Researcher: Which surface of the target does this nanobody cover?

Modeller: It covers a patch of helix, strand and loop on the large ribosomal subunit protein uL24 of Candida albicans, where nonpolar side chains lie among charged ones. All structures and binding effects discussed here are inferred by computation, not measured.

Researcher: The target sequence is: MAKISQDVSSSRSKARKAYFTASSVERRVLLSAPLSKELRQQYNVKSLPIRQNDEVLVVRGSKKGSEGKVNSVYRLKFAIQVDKLQKEKSNGASVPINIHPSKVVITKLHLDKDRKALIQRKGGKAE

The starting binder is: QVQLVESGGGLVQAGGSLRLSCAASGFISDDALTGWYRQAPGKQRELVAAINSNDVKGYADFVEGRFTISRGNAKNTVYLQMNSLSVEDTAVYYCATLQIGDDDEVERYWGQGTQVTVSS

This is the structural model for those sequences.
């Protein structure tokens, strides 16, 4: 029985535009956040892609404990910006913080017709 | 630098189960996604399942509920539980991560793969 060598365990590929090369499943997972316990019970879904005007709680990172409305979703960077969460650059200027969806939990849903349809497709209750 | 090592592949009869493991060494960022991919002879590599650091999961349509991706207690290990295997699942299975690098560049790291062979 031949022994398989493990001396080369990984290879790296670098893609500045992973959004355009990622599969739809990868994009959905990267841009989704879990729902709070209350929302999971109410809507019977575990996670959703984050939308503008959702409310989120930051559960990891330097802004852990902050809660706010999502102002922007940057799909190309897989990041969101939350209202009033800012950082200072080394030159003193204040800029919005980019937060990865993996660091937040959705605490309030912005519902529209498309969002309700998505919840229903996932087997949940839209309302 | 990230190194990924897959294990758990092998020969299994149709209807059987296998559990694949992906162990990572090196730094894995909190915003990383880990995925399982497969490539059968003569076919393109295709996503099987993905999981992020907050346990949000996604599956390709062909999985049809048969496979489950999960993360171990140590965050450096990701599993793929494959049940109800059929000969069409025969492929080399690869683990990969996708993570944000130092310049906000997206980086993808691949393992070397583990063979899964399903016999009838």
């Amino acid at each position: 029985m031949a022994k398989i060598s493990q001396d080369v365990s990984s290879s790296r590929s670098k893609a500045r535009k992973a959004y355009f090369t990622a599969s739809s499943v990868e994009r959905r997972v990267l841009l989704s956040a879990p729902l709070s316990k209350e929302l999971r019970q109410q809507y019977n879904v575990k996670s959703l892609p984050i939308r503008q005007n959702d409310e989120v709680l930051v559960v990891r990172g330097s802004k852990k404990g902050s809660e706010g409305k999502v102002n922007s979703v940057y799909r190309l960077k897989f990041a969101i910006q939350v209202d009033k969460l800012q950082k200072e650059k080394s030159n003193g200027a204040s800029v919005p913080i980019n937060i990865h969806p993996s660091k937040v939990v959705i605490t309030k849903l912005h519902l529209d017709k498309d969002r309700k349809a998505l919840i229903q497709r996932k087997g949940g209750k839209a309302e | 630098q990230v190194q990924l090592v897959e294990s758990g592949g092998g020969l299994v009869q149709a209807g059987g189960s296998l559990r694949l493991s992906c162990a990572a060494s090196g730094f894995i960022s909190d915003d990383a996604l880990t995925g399982w991919y497969r490539q059968a002879p003569g076919k393109q590599r295709e996503l099987v399942a993905a999981i992020n650091s907050n346990d949000v999961k996604g599956y390709a349509d062909f999985v049809e509920g048969r496979f489950t991706i999960s993360r171990g207690n140590a965050k450096n290990t990701v599993y793929l539980q494959m049940n109800s295997l059929s000969v069409e699942d025969t492929a080399v299975y690869y683990c990969a991560t996708l993570q944000i690098g130092d310049d906000d560049e997206v980086e993808r790291y691949w393992g070397q793969g583990t063979q899964v062979t399903v016999s009838s």

Numbering each chain sequentially, without an antibody scheme, what happens with binder replacements S53Y and K57T?

Modeller: In CDR2, Ser53 hydrogen-bonds to target Ser102, and Lys57 grazes target Val29. The mutant scores below the starting design, which remains the incumbent, our best so far. Tyr53 rests against target Arg60, and Thr57 brushes target Ser47. The binder shifts, gaining salt bridges through its Asp31 but losing the hydrogen bond from its Asn52 to the target's Val29 backbone. Binder Leu33 also loses packing, and these losses may outweigh the gains.

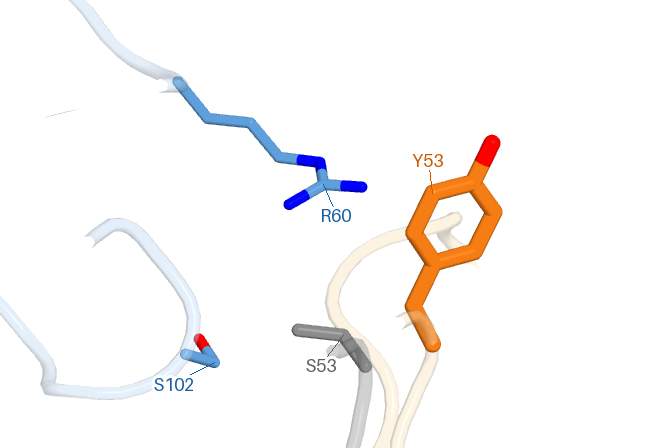
S53Y is shown with target Arg60 and Ser102, with the old side chain gray, the new one orange and target residues blue. In every panel, a dashed line is a polar contact in that particular model; the description keeps to bonds found in a majority of the models.

Researcher: What about D30G with A50L?

Modeller: Asp30 in CDR1 lightly touches target Ser102 and Lys103, while Ala50 in CDR2 just reaches target Val29. This is a far poorer predicted binder, with no reliable pose. Leucine might crowd the interface, or glycine might loosen CDR1, but there are no contacts to tell us.

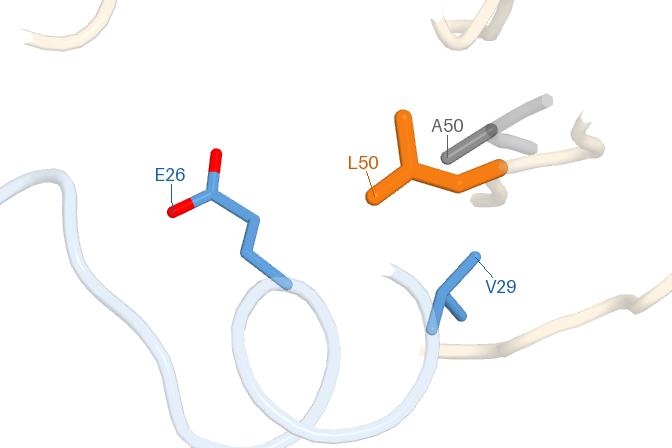
A50L is shown with target Glu26 and Val29.

Researcher: How do S53W and V106L fare?

Modeller: Ser53 has its hydrogen bond to target Ser102, and Val106 in CDR3 lies against target Ala18. The pair is expected to reduce affinity. Trp53 finds no lasting partner, while Leu106 meets target Ala22 and Phe78. The pose moves and binder Asn52 again loses its backbone bond, a possible cost that I cannot assign to either replacement.

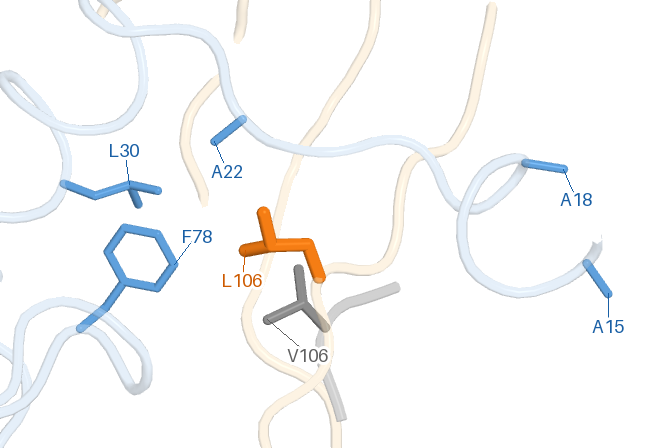
V106L is shown with target Ala18, Ala22, Phe78 and nearby residues.

Researcher: And E105Y with R108N, both in CDR3?

Modeller: Glu105 has no stable contact, whereas Arg108 forms a salt bridge with target Glu26. The mutant scores below the incumbent. In a shifted pose, Tyr105 lies along target Ser11 through Ala15 and hydrogen-bonds to target Arg16 and the Arg12 backbone, but Asn108 holds nothing steadily. The new contacts apparently cannot repay the loss of the salt bridge and of contacts made by binder Asn52 and Leu98.

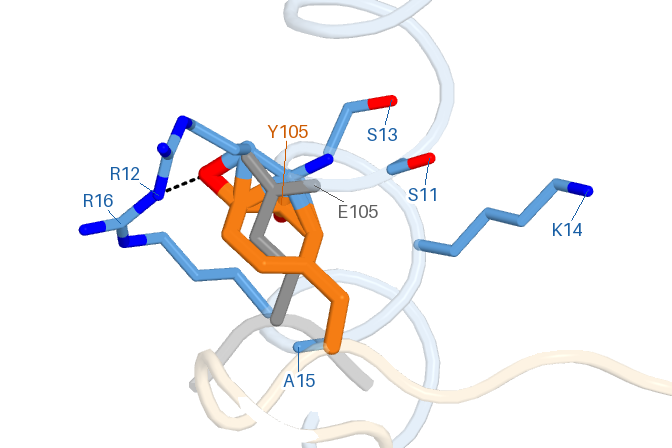
E105Y is shown with the target stretch from Ser11 to Arg16.

Researcher: What does D31F do together with S53W?

Modeller: Asp31 in CDR1 sits against target His100, and Ser53 bonds to target Ser102. Predicted binding is about unchanged, so the incumbent stays. Phe31 only skims target Ser102, while Trp53 now leans on target Arg60 and Ser102. As the pose shifts, binder Ile100 takes over from Leu98 against target Leu30, so gains and losses may cancel.

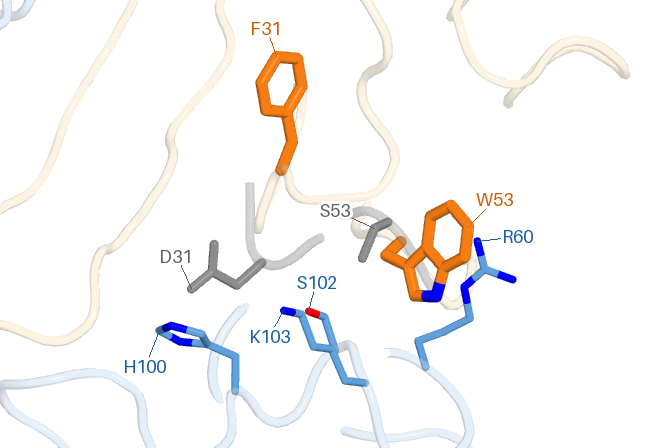
S53W and D31F are shown with target Arg60, His100, Ser102 and Lys103.

Researcher: What comes of Y59V and V106Q?

Modeller: Tyr59 in CDR2 grazes target Val25 and Arg28, and Val106 touches target Ala18. This mutant scores about level with the incumbent and is not kept. Val59 retains the same faint contacts, while Gln106 meets target Ala15 and hydrogen-bonds to target Tyr19. The accompanying shift costs binder Leu33, Asn52 and Asn54 some contacts, plausibly offsetting that bond.

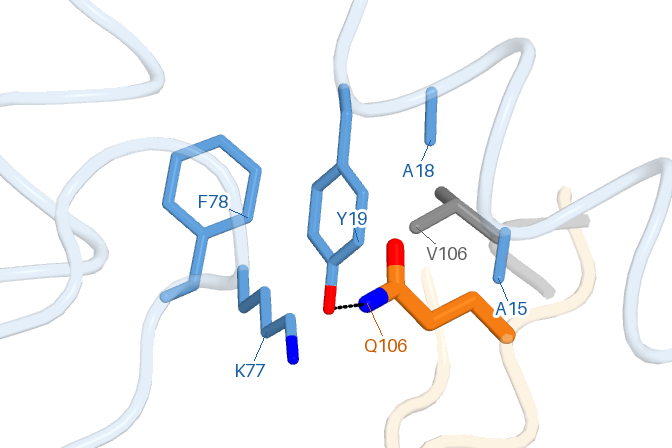
V106Q is shown with target Ala15, Ala18, Tyr19, Lys77 and Phe78.

Researcher: Suppose V106L comes with R108L?

Modeller: Val106 contacts target Ala18, and Arg108 pairs with target Glu26. The result is a poorer predicted binder. Leu106 reaches target Phe78 and Leu108 target Phe20, but the binder moves and CDR2 loses contacts with target Ser102 and Ser47. Leucine cannot replace arginine's charge pairing, which may contribute.

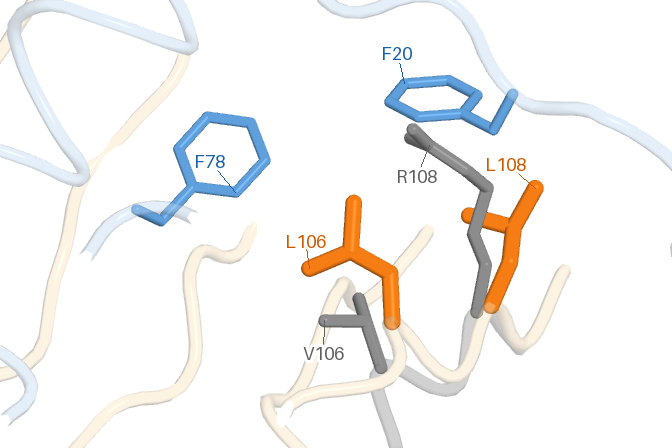
R108L and V106L are shown with target Phe20 and Phe78, with the old binder laid onto the new pose.

Researcher: And N54V with R108L?

Modeller: Asn54 in CDR2 nestles against target Pro34 and Ser102 and hydrogen-bonds to the target backbone at Ser102 and Val104. Arg108 supplies the bridge to target Glu26. Replacing both is expected to reduce affinity, and no dependable pose emerges. Neither new side chain can make those polar interactions, a plausible cause, though their effects cannot be separated.

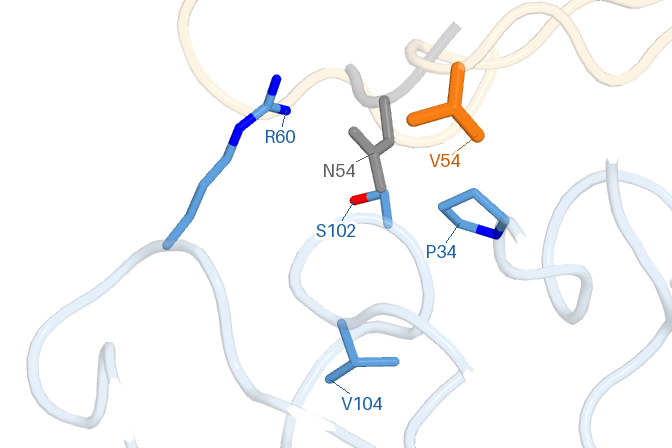
N54V is shown with target Pro34, Arg60, Ser102 and Val104.

Researcher: What about N52L and V56H in CDR2?

Modeller: Both original residues lie against target Val29. Asn52 also bonds to its backbone, and Val56 touches target Ser47. The mutant scores far below the incumbent, and its placement is uncertain. Leucine lacks the hydrogen-bonding amide, and histidine may fit poorly where valine sits, but both explanations are conjecture.

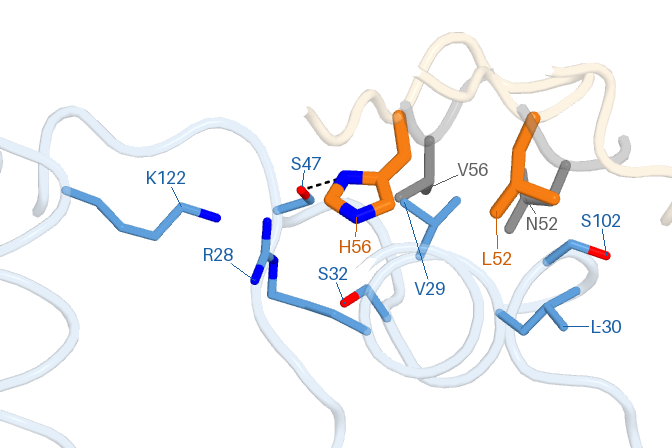
V56H and N52L are shown with target residues including Val29, Ser32 and Ser47.

Researcher: How does V56I with V106L compare?

Modeller: Val56 rests on target Val29 and Ser47, and Val106 on target Ala18. This pair is expected to enhance affinity greatly, and the mutant becomes the incumbent. Ile56 fits against target Ser32, Ala33 and Ser47, and Leu106 against target Phe78. The pose adjusts, and elsewhere only binder Asn54's packing against target Ser102 is lost. Slightly larger aliphatic side chains probably fill space at both sites. Since V106L also appears in poorer mutants, Ile56 may be the difference, but neither replacement is tested alone.

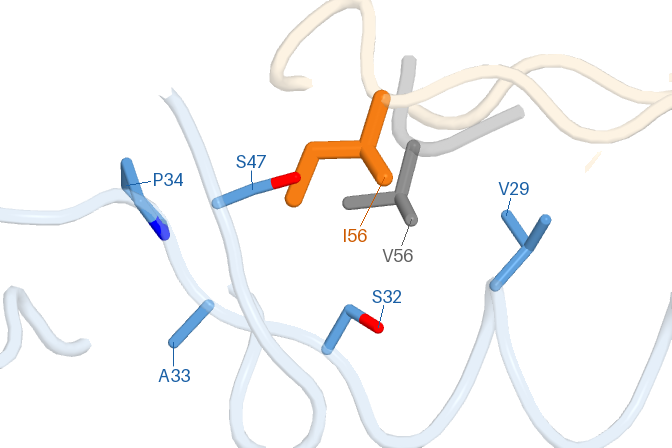
V56I is shown with target Val29, Ser32, Ala33, Pro34 and Ser47.

Researcher: With those carried forward, what do D31N and D104G do?

Modeller: Asp31 touches target His100, and Asp104 in CDR3 forms a salt bridge with target Lys77. Expected affinity hardly changes, so the incumbent stands. Asn31 keeps the histidine contact, while Gly104 only brushes target Ala18 and Leu76 through Phe78. A new bridge from binder Asp103 to target Lys14 may compensate for the lost one.

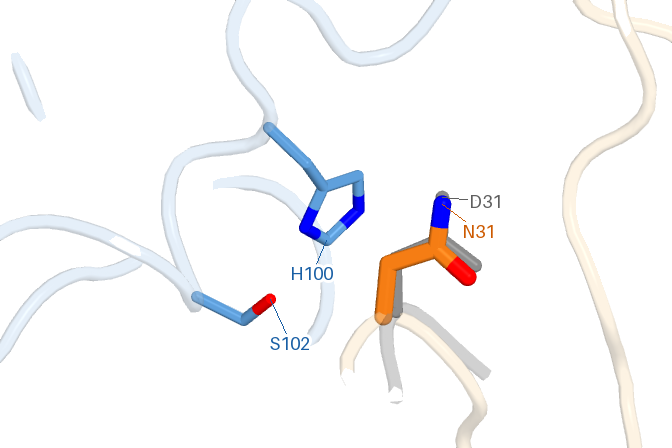
D31N is shown with target His100 and Ser102.

Researcher: And if D104G accompanies I100V?

Modeller: Ile100 in CDR3 lies against target Phe78, and Asp104 pairs with target Lys77. This is a better predicted binder, and both replacements are kept. Val100 touches target Leu30 as well as Phe78, Gly104 makes only glancing contacts, and binder Asp31 gains a bridge to target Lys103. The smaller residues may let CDR3 settle more comfortably. The previous mutant points toward a role for Val100, without isolating it.

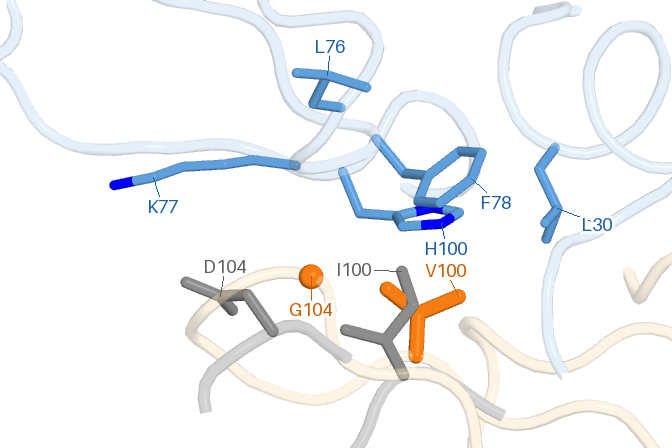
I100V and D104G are shown with target Leu30, Leu76, Lys77, Phe78 and His100.

Researcher: What happens with K57F and D103Y?

Modeller: Lys57 just reaches target Val29, and Asp103 in CDR3 just reaches target Lys77. The mutant scores much like the incumbent and is set aside. Both rings remain marginal, Phe57 near target Arg28 and Val29, and Tyr103 near target Ala15, Leu76 and Lys77. They probably bury too little surface to matter.

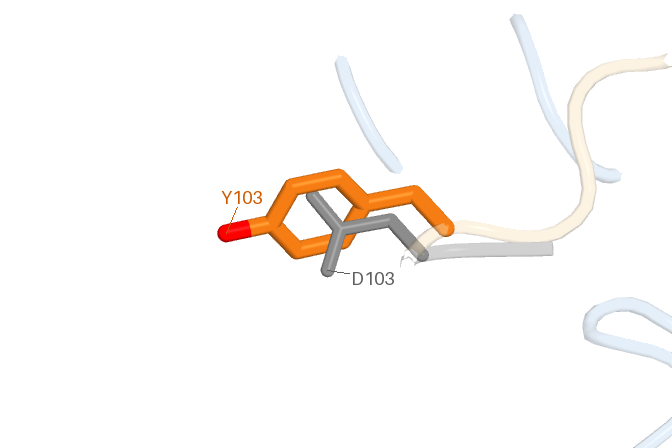
D103Y is shown with no target residue close enough to be drawn.

Researcher: What about S29P with S53Y?

Modeller: Ser29 in CDR1 has no persistent contact, and in this incumbent Ser53 only grazes target Ser102. The mutant scores slightly above the incumbent and replaces it. Pro29 also lacks a steady partner, while Tyr53 lies against target Arg60. Binder Asp30 gains packing on that arginine and takes over the bridge to target Lys103 from binder Asp31, which also loses its bond to target Ser102. Proline may stiffen CDR1, and tyrosine may cost less than in the first mutant because serine's hydrogen bond is already gone.

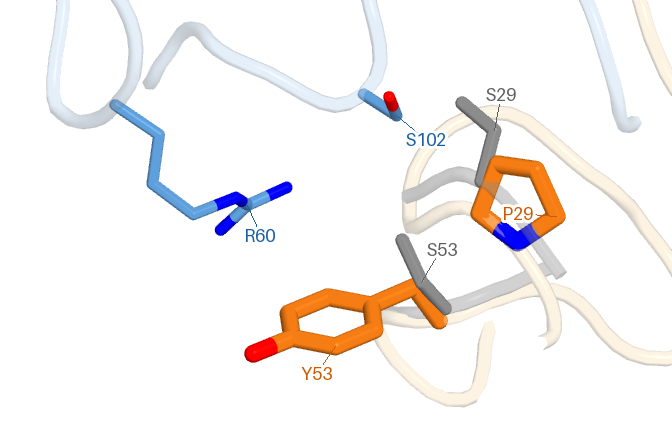
S53Y and S29P are shown with target Arg60 and Ser102.

Researcher: Which design is best overall?

Modeller: That one, carrying S29P, S53Y, V56I, I100V, D104G and V106L. It is a far better predicted binder than the start, with a confidently modelled interface in which its Val100 now rests against target His100.

Its sequence is: QVQLVESGGGLVQAGGSLRLSCAASGFIPDDALTGWYRQAPGKQRELVAAINYNDIKGYADFVEGRFTISRGNAKNTVYLQMNSLSVEDTAVYYCATLQVGDDGELERYWGQGTQVTVSS

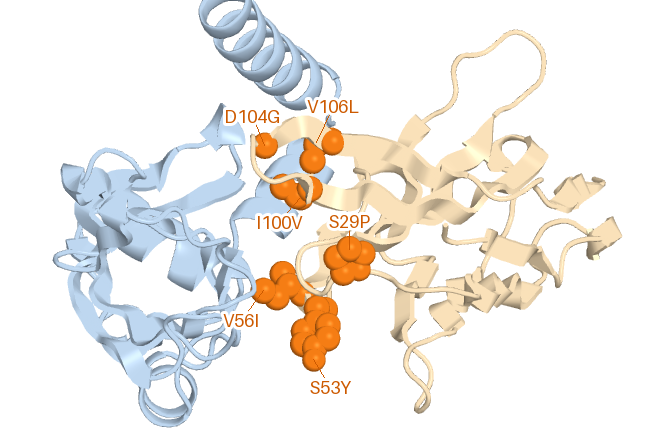
The whole final complex is shown with the target pale blue, the binder pale orange and side chains that differ from the start as orange spheres.

Researcher: So what does this target want from a binder?

Modeller: The predictions favor nonpolar cover for target Val25, Val29 and Leu30, supplied by binder Leu33 and Leu47. Beside that patch, target Glu26 takes a hydrogen bond from binder Tyr37 and a salt bridge from Arg108. Medium-sized aliphatic residues suit binder positions 56, 100 and 106, facing the target's strands, His100 and Phe78 respectively. The basic target residues Arg60 and Lys103 pair with an acid at binder position 30, and Arg60 can accommodate a tyrosine at binder position 53.

The predictions also favor keeping the small amides of binder Asn52 and Asn54, near target Val29 and Ser102. They argue against removing binder Arg108's charge, and caution against leucine at binder position 50, glycine at 30 and histidine at 56, although all of that evidence comes from paired replacements. New peripheral contacts appear to offer little when they come at the expense of the CDR2 hydrogen bonds to the target backbone.